Editing a minibinder against a bacterial adenine phosphoribosyltransferase

This site on adenine phosphoribosyltransferase from Gemmatimonadota posed a problem of mixed chemistry. Nonpolar side chains on its helices lay beside loops with carboxylates and exposed backbone, and arginines were scattered nearby. A binder had to cover the greasy parts while replacing the hydrogen bonds that polar groups lose when water is pushed aside.

Target sequence: MSDRVPPVFAPPGQGGAGQGDEGGAARGPSWPPEVYEDRHAGGSVSERLREHMEAFPDFPRAGIVFQDLMPVLKAPDLFAEVVDHFATEAVRVEADAIAAIESRGFLFAAPLSIRLGCPLLPIRKQGKLPGRTLQERYALEYGEAELEIQTDAIGAGNRVFVVDDLLATGGTLEAACRLVERAGGTIAGLGVVVELVELEGAARLAPHELLALVRM

Starting binder, 91 residues: SEEEESKRVIQRALRMLRYVEHKAGDRKLSNRELAEEVLKLMSKENKKVLKKYARKIREGEDLGGFNLSNLVSEEYYDFFEELFEEVLEED

A model of the two together, with the target as the first chain:
């Protein structure tokens, strides 16, 4: 892997805005000149996220390297920037609602939901949601997991932006996307703070658009 | 339905407004300036729906539960008045 994972925001040809020329919104928001702040060349959010993240080898099990985002949550300006990047993407894809994957996805999806005035739709592990639910099972390295969403969480025709903290193999996000679609919504886009590119989870999520603020 | 689609587009416009206001920070933008920025964010398809809704409101049509007063709080009426004017001028 190169010394740098390409940033997924504003850089030439590689960031969240670097995918295809599909119109004015795809090239970034059109703001009055006085409010546009896309001038941070030297202090990219990706670089600052890397500086704040901490890796814990052999946690929770031997052979796993856990990427800890807790230091980001302790840095309120950086946390707000993460939410700002998700908000830009959610607006670009015209999201009607924010789906949050339990439990660390809640931490980023909730402030995003409030920032935009979007409904927040929790997607939780089996047995955590009341009422009628839809379930989606997916494979883990050892065993299975199951996600749920309430059956009437999503209005027909709603565009859903799905948020999690980290993309590894893509199983969780893939299952979440299937739940949203089975509940009657469409996937507007996906947002994660960290993508572990070696695990190739993004391939499982095609053709959905993925914003990853750090690719490592 | 057509009415539910209009409701979704009005709600998207509010989210775009909140996004624009946040990006502006302490800078005060007029409702016309806000409407212009929101329209730059909207897709062609949402603008078509918005334009149709705006015409109905301009013509005094009673949309019942889908009247603007039932979809947004009073504080946004001036913003939507500007938004409707701006989108209708794009003819």
């Amino acid at each position: 892997m190169s010394d740098r994972v390409p940033p997924v925001f504003a850089p030439p040809g590689q960031g969240g805005a670097g995918q295809g020329d599909e119109g004015g919104a795809a090239r970034g928001p059109s703001w009055p000149p006085e409010v546009y702040e896309d001038r941070h060349a030297g202090g990219s959010v990706s670089e600052r996220l890397r500086e704040h993240m901490e890796a814990f080898p052999d946690f929770p099990r031997a052979g796993i390297v856990f990427q800890d985002l807790m230091p980001v949550l302790k840095a309120p300006d950086l946390f707000a920037e993460v939410v700002d990047h998700f908000a830009t993407e959610a607006v670009r894809v015209e999201a009607d609602a924010i789906a949050a994957i339990e439990s660390r996805g809640f931490l980023f999806a909730a402030p995003l939901s409030i920032r935009l005035g979007c409904p927040l739709l929790p997607i939780r592990k089996q047995g955590k949601l009341p009422g009628r639910t839809l379930q989606e099972r997916y494979a883990l390295e050892y065993g299975e997991a199951e996600l749920e969403i309430q059956t009437d969480a999503i209005g027909a025709g709603n565009r859903v932006f799905v948020v999690d903290d980290l993309l590894a193999t893509g199983g969780t996000l893939e299952a979440a996307c299937r739940l949203v679609e089975r509940a009657g919504g469409t996937i507007a886009g996906l947002g994660v703070v960290v993508e572990l590119v070696e695990l190739e989870g993004a391939a499982r999520l095609a053709p959905h658009e993925l914003l990853a603020l750090v690719r490592m | 339905s057509e009415e539910e689609e209009s409701k979704r587009v009005i709600q998207r416009a509010l989210r775009m407004l909140r996004y624009v206001e946040h990006k502006a920070g302490d800078r005060k933008l007029s409702n016309r300036e806000l409407a212009e920025e929101v329209l730059k964010l909207m897709s062609k398809e949402n603008k078509k729906v918005l334009k149709k809704y705006a015409r109905k409101i301009r013509e005094g049509e009673d949309l019942g539960g889908f009247n603007l007063s039932n979809l947004v709080s009073e504080e946004y009426y001036d913003f939507f008045e500007e938004l409707f004017e701006e989108v209708l001028e794009e003819d």

All structures and outcomes here were computed rather than measured, with binding changes reflecting how a structure prediction model rated each interface.

In the starting model, the binder's first helix presented R8, R12, R15, R18, Y19 and H22 to the target. Binder L41 added nonpolar contact, while S43 and N46 hydrogen bonded to target E94. A script chose the edits, and each design was built from and compared with the current lead, initially this starting binder.

Design 1 changed R to F at position 15, in the first helix, and was predicted to be deleterious. The arginine had held target D96 through both a salt bridge and a backbone hydrogen bond. Phenylalanine lay against target D96, G117, C118 and P119 but could make neither polar interaction. In this background, the wider packing apparently did not repay the loss.

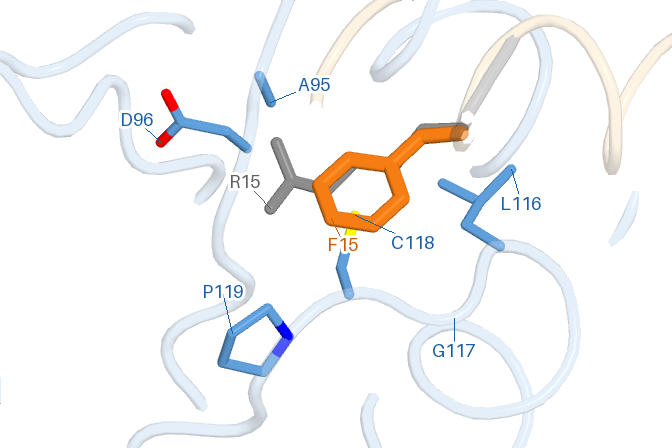
R to F at position 15, with the old side chain gray, the new one orange, and target residues including D96, G117, C118 and P119 blue. The close-ups each come from a single predicted structure, whose polar contacts are dashed; some don't hold up in repeat predictions, and the text doesn't count them.

In design 2, N to D at position 31 came out neutral in the prediction and was not kept. Neither side chain at this second-helix position had a steady target partner, which probably left the added charge little to act on.

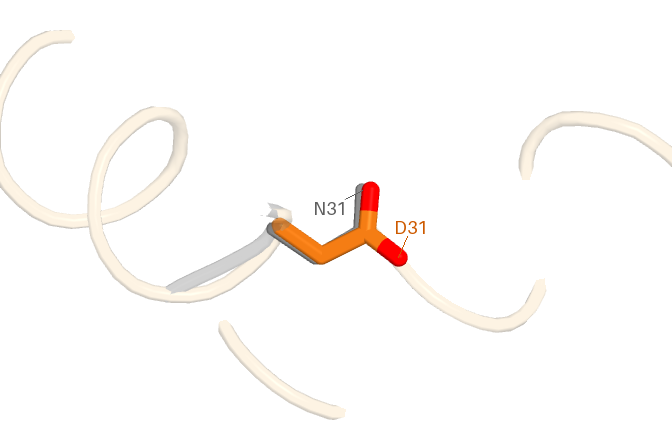
N to D at position 31, with no target residue near enough to draw.

Design 3 combined R to Y at position 12, Y to E at 19, K to E at 23 and N to Q at 46. The predicted effect was strongly deleterious, and the binder could no longer be placed reliably. Binder R12 had paired with target D96, and Y19 had covered target W31, A87, T88, V91 and L116. A carboxylate would suit that largely nonpolar patch poorly, although no single edit could be blamed.

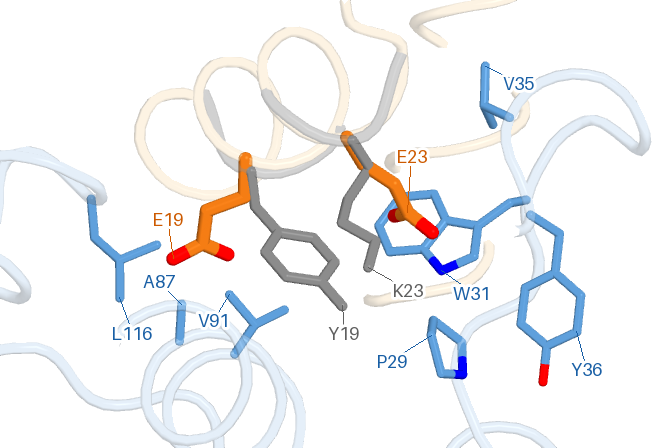
Y to E at position 19 and K to E at 23, overlaid on the lead's pose near target W31, A87, V91 and L116.

Design 4, R to K at position 12 in the first helix, was predicted to be deleterious. Lysine kept the salt bridge to target D96 and added a hydrogen bond to the target's E94 backbone, but the binder shifted and its Y19 and L41 left target W31. Positive charge alone was apparently not enough, perhaps because arginine's broad, flat tip fitted better.

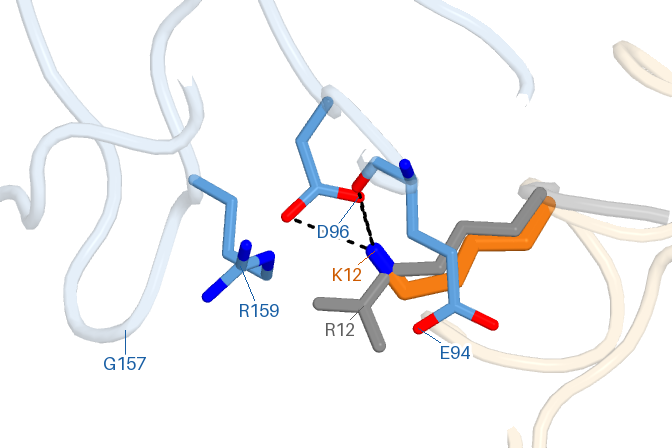
R to K at position 12 beside target E94, D96, G157 and R159.

For design 5, R to E at position 15, the prediction was strongly deleterious, with no dependable binding geometry. An acid replaced the base that had paired with target D96, so attraction probably turned into repulsion.

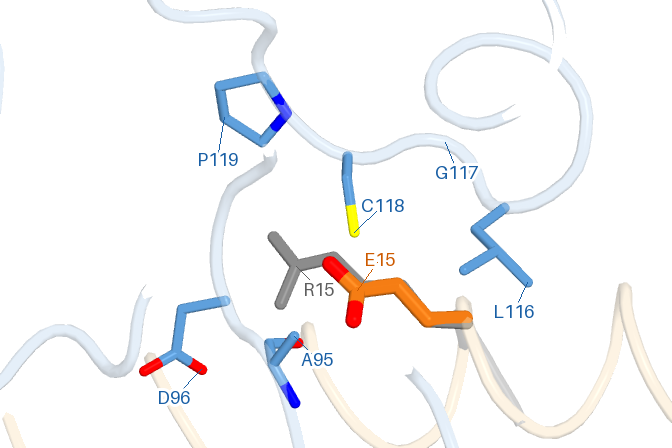
R to E at position 15, overlaid on the lead's pose near target D96, G117 and C118.

Changing K to E at position 23 in design 6 was predicted to be neutral, and the lead stayed. Neither residue at this first-helix position made steady target contact. The result also suggested that this edit alone had not caused the loss in design 3.

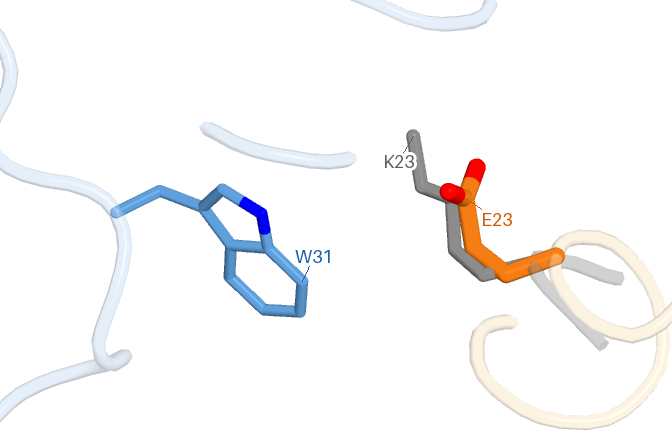
K to E at position 23 near target W31.

Design 7 carried R to Y at position 8, R to K at 12, Y to I at 19 and R to A at 27, a set computed to be strongly deleterious. No trustworthy complex emerged. In the lead, binder R8 had hydrogen bonded to the backbone of target A156, and binder Y19 to target T88. Disturbing both may have compounded the cost already seen for lysine at 12.

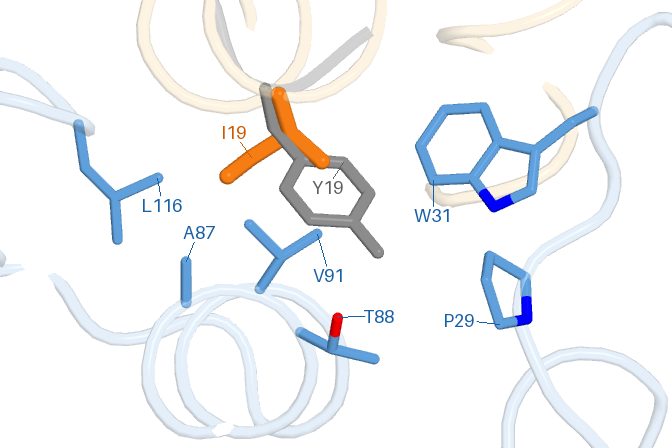
Y to I at position 19, overlaid on the lead's pose near target W31, A87, T88, V91 and L116.

Design 8 changed R to F at position 15, R to N at 18, R to K at 27 and N to T at 46. Together they were predicted to be beneficial, and all four were carried forward as the current lead. Binder R18 had hydrogen bonded to the backbone of target I114, whereas the shorter N18 bonded to the backbone of target L116 and rested against that residue. Binder F15 covered target D96 and G117 through P119, T46 preserved the hydrogen bond to target E94, and K27, in a loop, had no steady partner. Binder R8 also gained a hydrogen bond to target N158. Since F15 alone had been unfavorable, the companion edits either changed its effect or outweighed it.

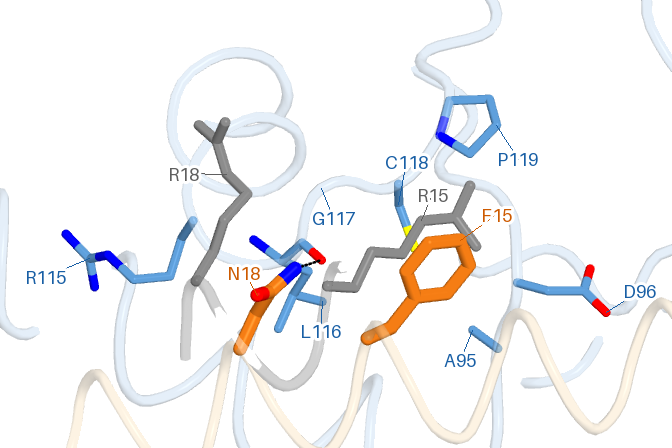
R to F at position 15 and R to N at 18 beside target D96 and R115 through P119.

Design 9 made F to R at position 15, K to E at 23, R to Q at 55 and S to E at 69, with a neutral predicted result, and was not adopted. The restored arginine regained its salt bridge to target D96, and binder E23 formed another with target R115. Against that, binder R8 lost its bond to target N158, and binder N18 its packing with target L116. The gains and losses may have cancelled.

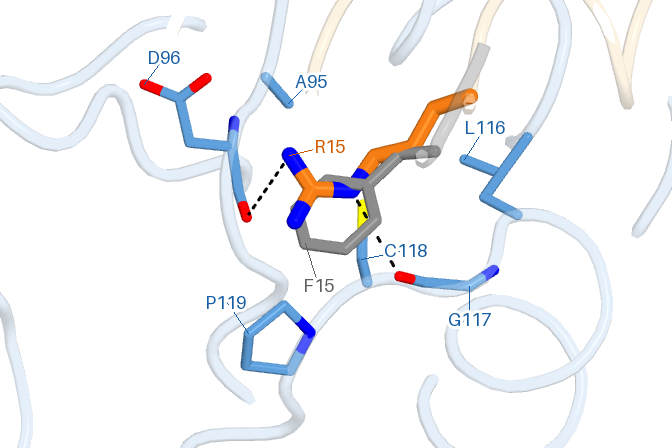
F to R at position 15 beside target D96, G117 and C118.

H to T at position 22, in design 10, was predicted to be strongly deleterious. This first-helix histidine had hydrogen bonded to both target D84 and R115 while lying against the arginine. Threonine only grazed R115. An imidazole can donate and accept hydrogen bonds across its ring, and threonine probably lacked the reach to link these partners.

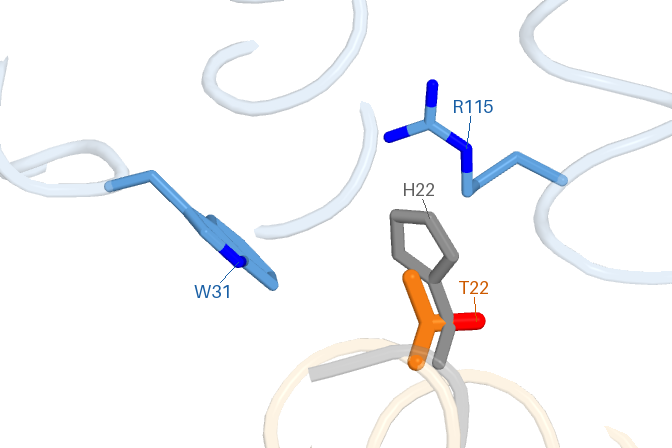
H to T at position 22 with target W31 and R115.

Design 11 brought R to Q at position 8, F to Y at 15, A to L at 24 and L to K at 29, and the model rated it deleterious. Binder Y15 touched the same residues as F15, and positions 24 and 29 had no steady contacts. Glutamine kept the backbone bond to target A156 but lost arginine's contacts with target G157 and N158, a plausible but unisolated cause.

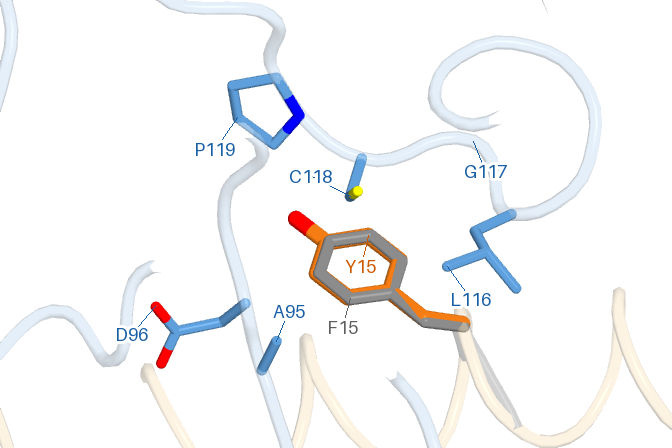
F to Y at position 15 beside target D96, G117, C118 and P119.

In design 12, R to K at position 12, H to G at 22, E to S at 33 and E to Y at 37 gave a strongly deleterious prediction, and the binder's placement became uncertain. Glycine removed the ring linking target D84 and R115 and may have loosened the first helix, while lysine at 12 had been unfavorable before. The two second-helix glutamates had made no steady target contact.

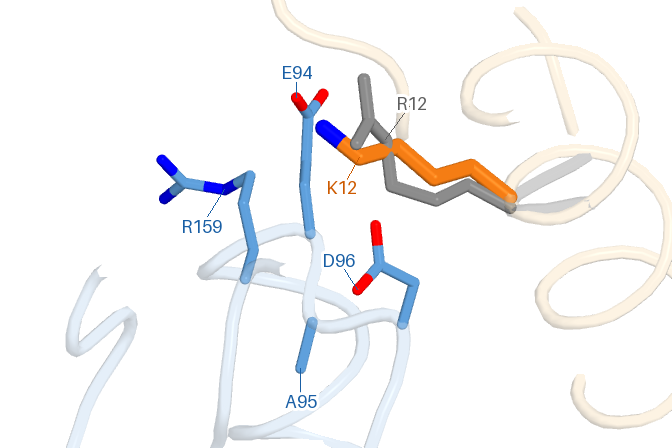
R to K at position 12, overlaid on the lead's pose near target E94, D96 and R159.

Design 13 changed F to Y at position 15, E to K at 37, L to F at 41 and S to P at 43. It was predicted to be strongly deleterious and gave no reliable complex. Binder S43, in a loop, had held target E94 through both backbone and side chain, and proline has neither an amide hydrogen nor a hydroxyl. Phenylalanine might also have crowded the spot where binder L41 met target V91.

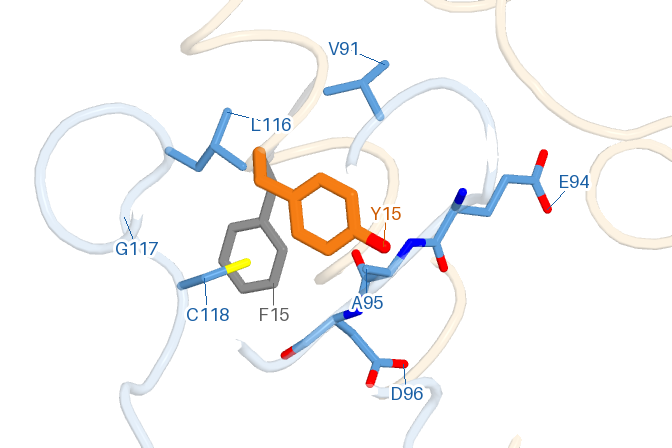
F to Y at position 15, overlaid on the lead's pose near target V91, E94, D96 and C118.

With N to Q at position 18, E to R at 33, K to N at 40 and M to I at 42, design 14 was strongly deleterious by prediction. The binder settled in a different arrangement. Its Q18 lost asparagine's bond to the target L116 backbone and merely brushed that region, while the other edited positions had little or no contact before or after. One extra methylene may have misplaced the amide, though that edit was not tested alone.

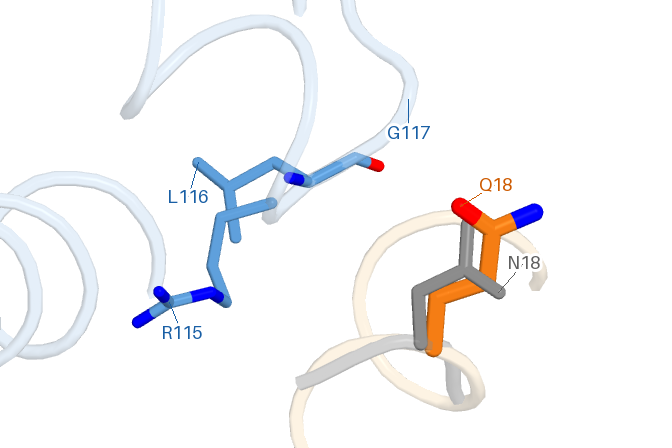
N to Q at position 18 beside target R115, L116 and G117.

Design 15 combined F to W at position 15, Y to S at 19, L to Y at 29 and E to K at 37, for a strongly deleterious computed outcome. Tryptophan still lay against target D96 and C118, but serine scarcely reached target V91 and L116 and lacked tyrosine's bond to target T88. Uncovering that nonpolar patch seemed the likeliest cost, as binder positions 29 and 37 stayed out of steady contact.

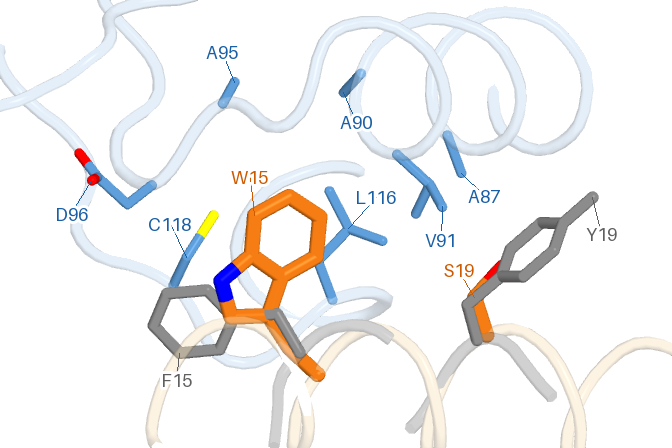
F to W at position 15 and Y to S at 19 among target A87, V91, D96, L116 and C118.

Design 16, H to A at position 22, was predicted to be deleterious. Alanine lost the hydrogen bonds to target D84 and R115, as threonine had, yet the penalty was smaller. Its greater tendency to form a helix might explain the difference.

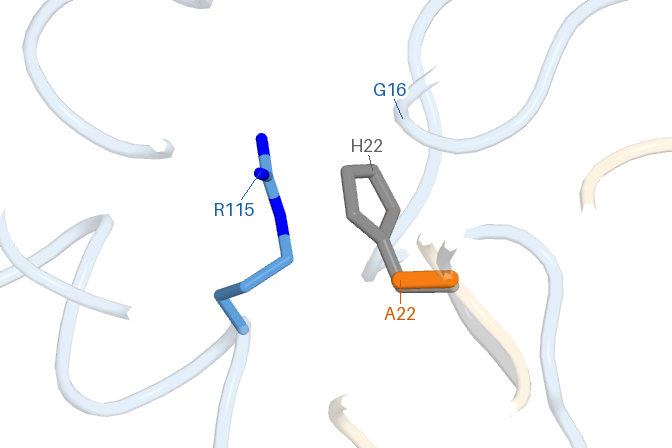
H to A at position 22 with target G16 and R115.

Design 17 introduced F to Y at position 15, Y to R at 19, E to L at 33 and M to F at 42. The prediction was strongly deleterious, without a credible bound arrangement. Arginine would have brought charge to the patch around target V91 and L116. Every design that replaced binder Y19 had fared badly, although always alongside other edits.

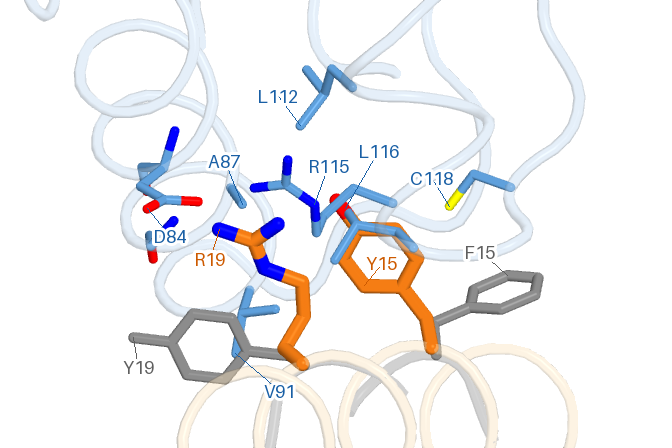
F to Y at position 15 and Y to R at 19, overlaid on the lead's pose near target A87, T88, V91, L116 and C118.

In design 18, Q to K at position 11 was predicted to be beneficial, and it became the current lead. Neither residue at this first-helix position touched the target steadily, and binder R8 lost its bond to target N158 as the binder shifted. The contacts at the edited position did not explain the gain.

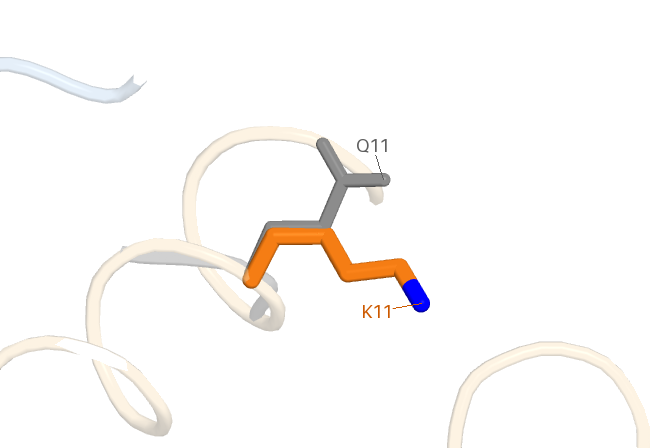
Q to K at position 11, with no target residue near enough to draw.

Design 18 was the best overall, with predicted binding far better than that of the starting binder. It carried K11, F15, N18, K27 and T46.

Final binder: SEEEESKRVIKRALFMLNYVEHKAGDKKLSNRELAEEVLKLMSKETKKVLKKYARKIREGEDLGGFNLSNLVSEEYYDFFEELFEEVLEED

Its confidently modelled interface also involved the binder's fourth helix. There, E74 and D78 formed salt bridges with target R4, while binder Y77, E81 and F84 lay along target P6, P7 and F9. No edit probed that helix.

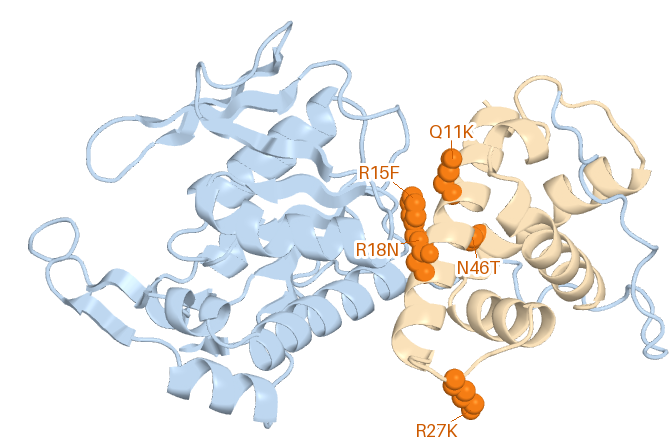
The whole final complex, with the target pale blue, the binder pale orange and side chains that differ from the start as orange spheres.

Taken together, the predictions favored an interface carried by the binder's first helix. Single edits supported histidine at 22, linking target D84 and R115, and arginine over lysine at 12, beside target D96. They also favored lysine over glutamine at 11, for unclear reasons. Position 15 accepted arginine or phenylalanine, depending on the accompanying edits. Less directly, combined edits pointed to tyrosine at 19 over the nonpolar patch, a short amide at 18 for the target L116 backbone and arginine at 8 along the target A156 loop. The leads also kept leucine at 41 against target V91 and small hydrogen bond donors at 43 and 46 for target E94. The predictions disfavored an acid at 15 and small residues at 22, along with combinations that replaced Y19, put glutamine at 18 or put proline at 43.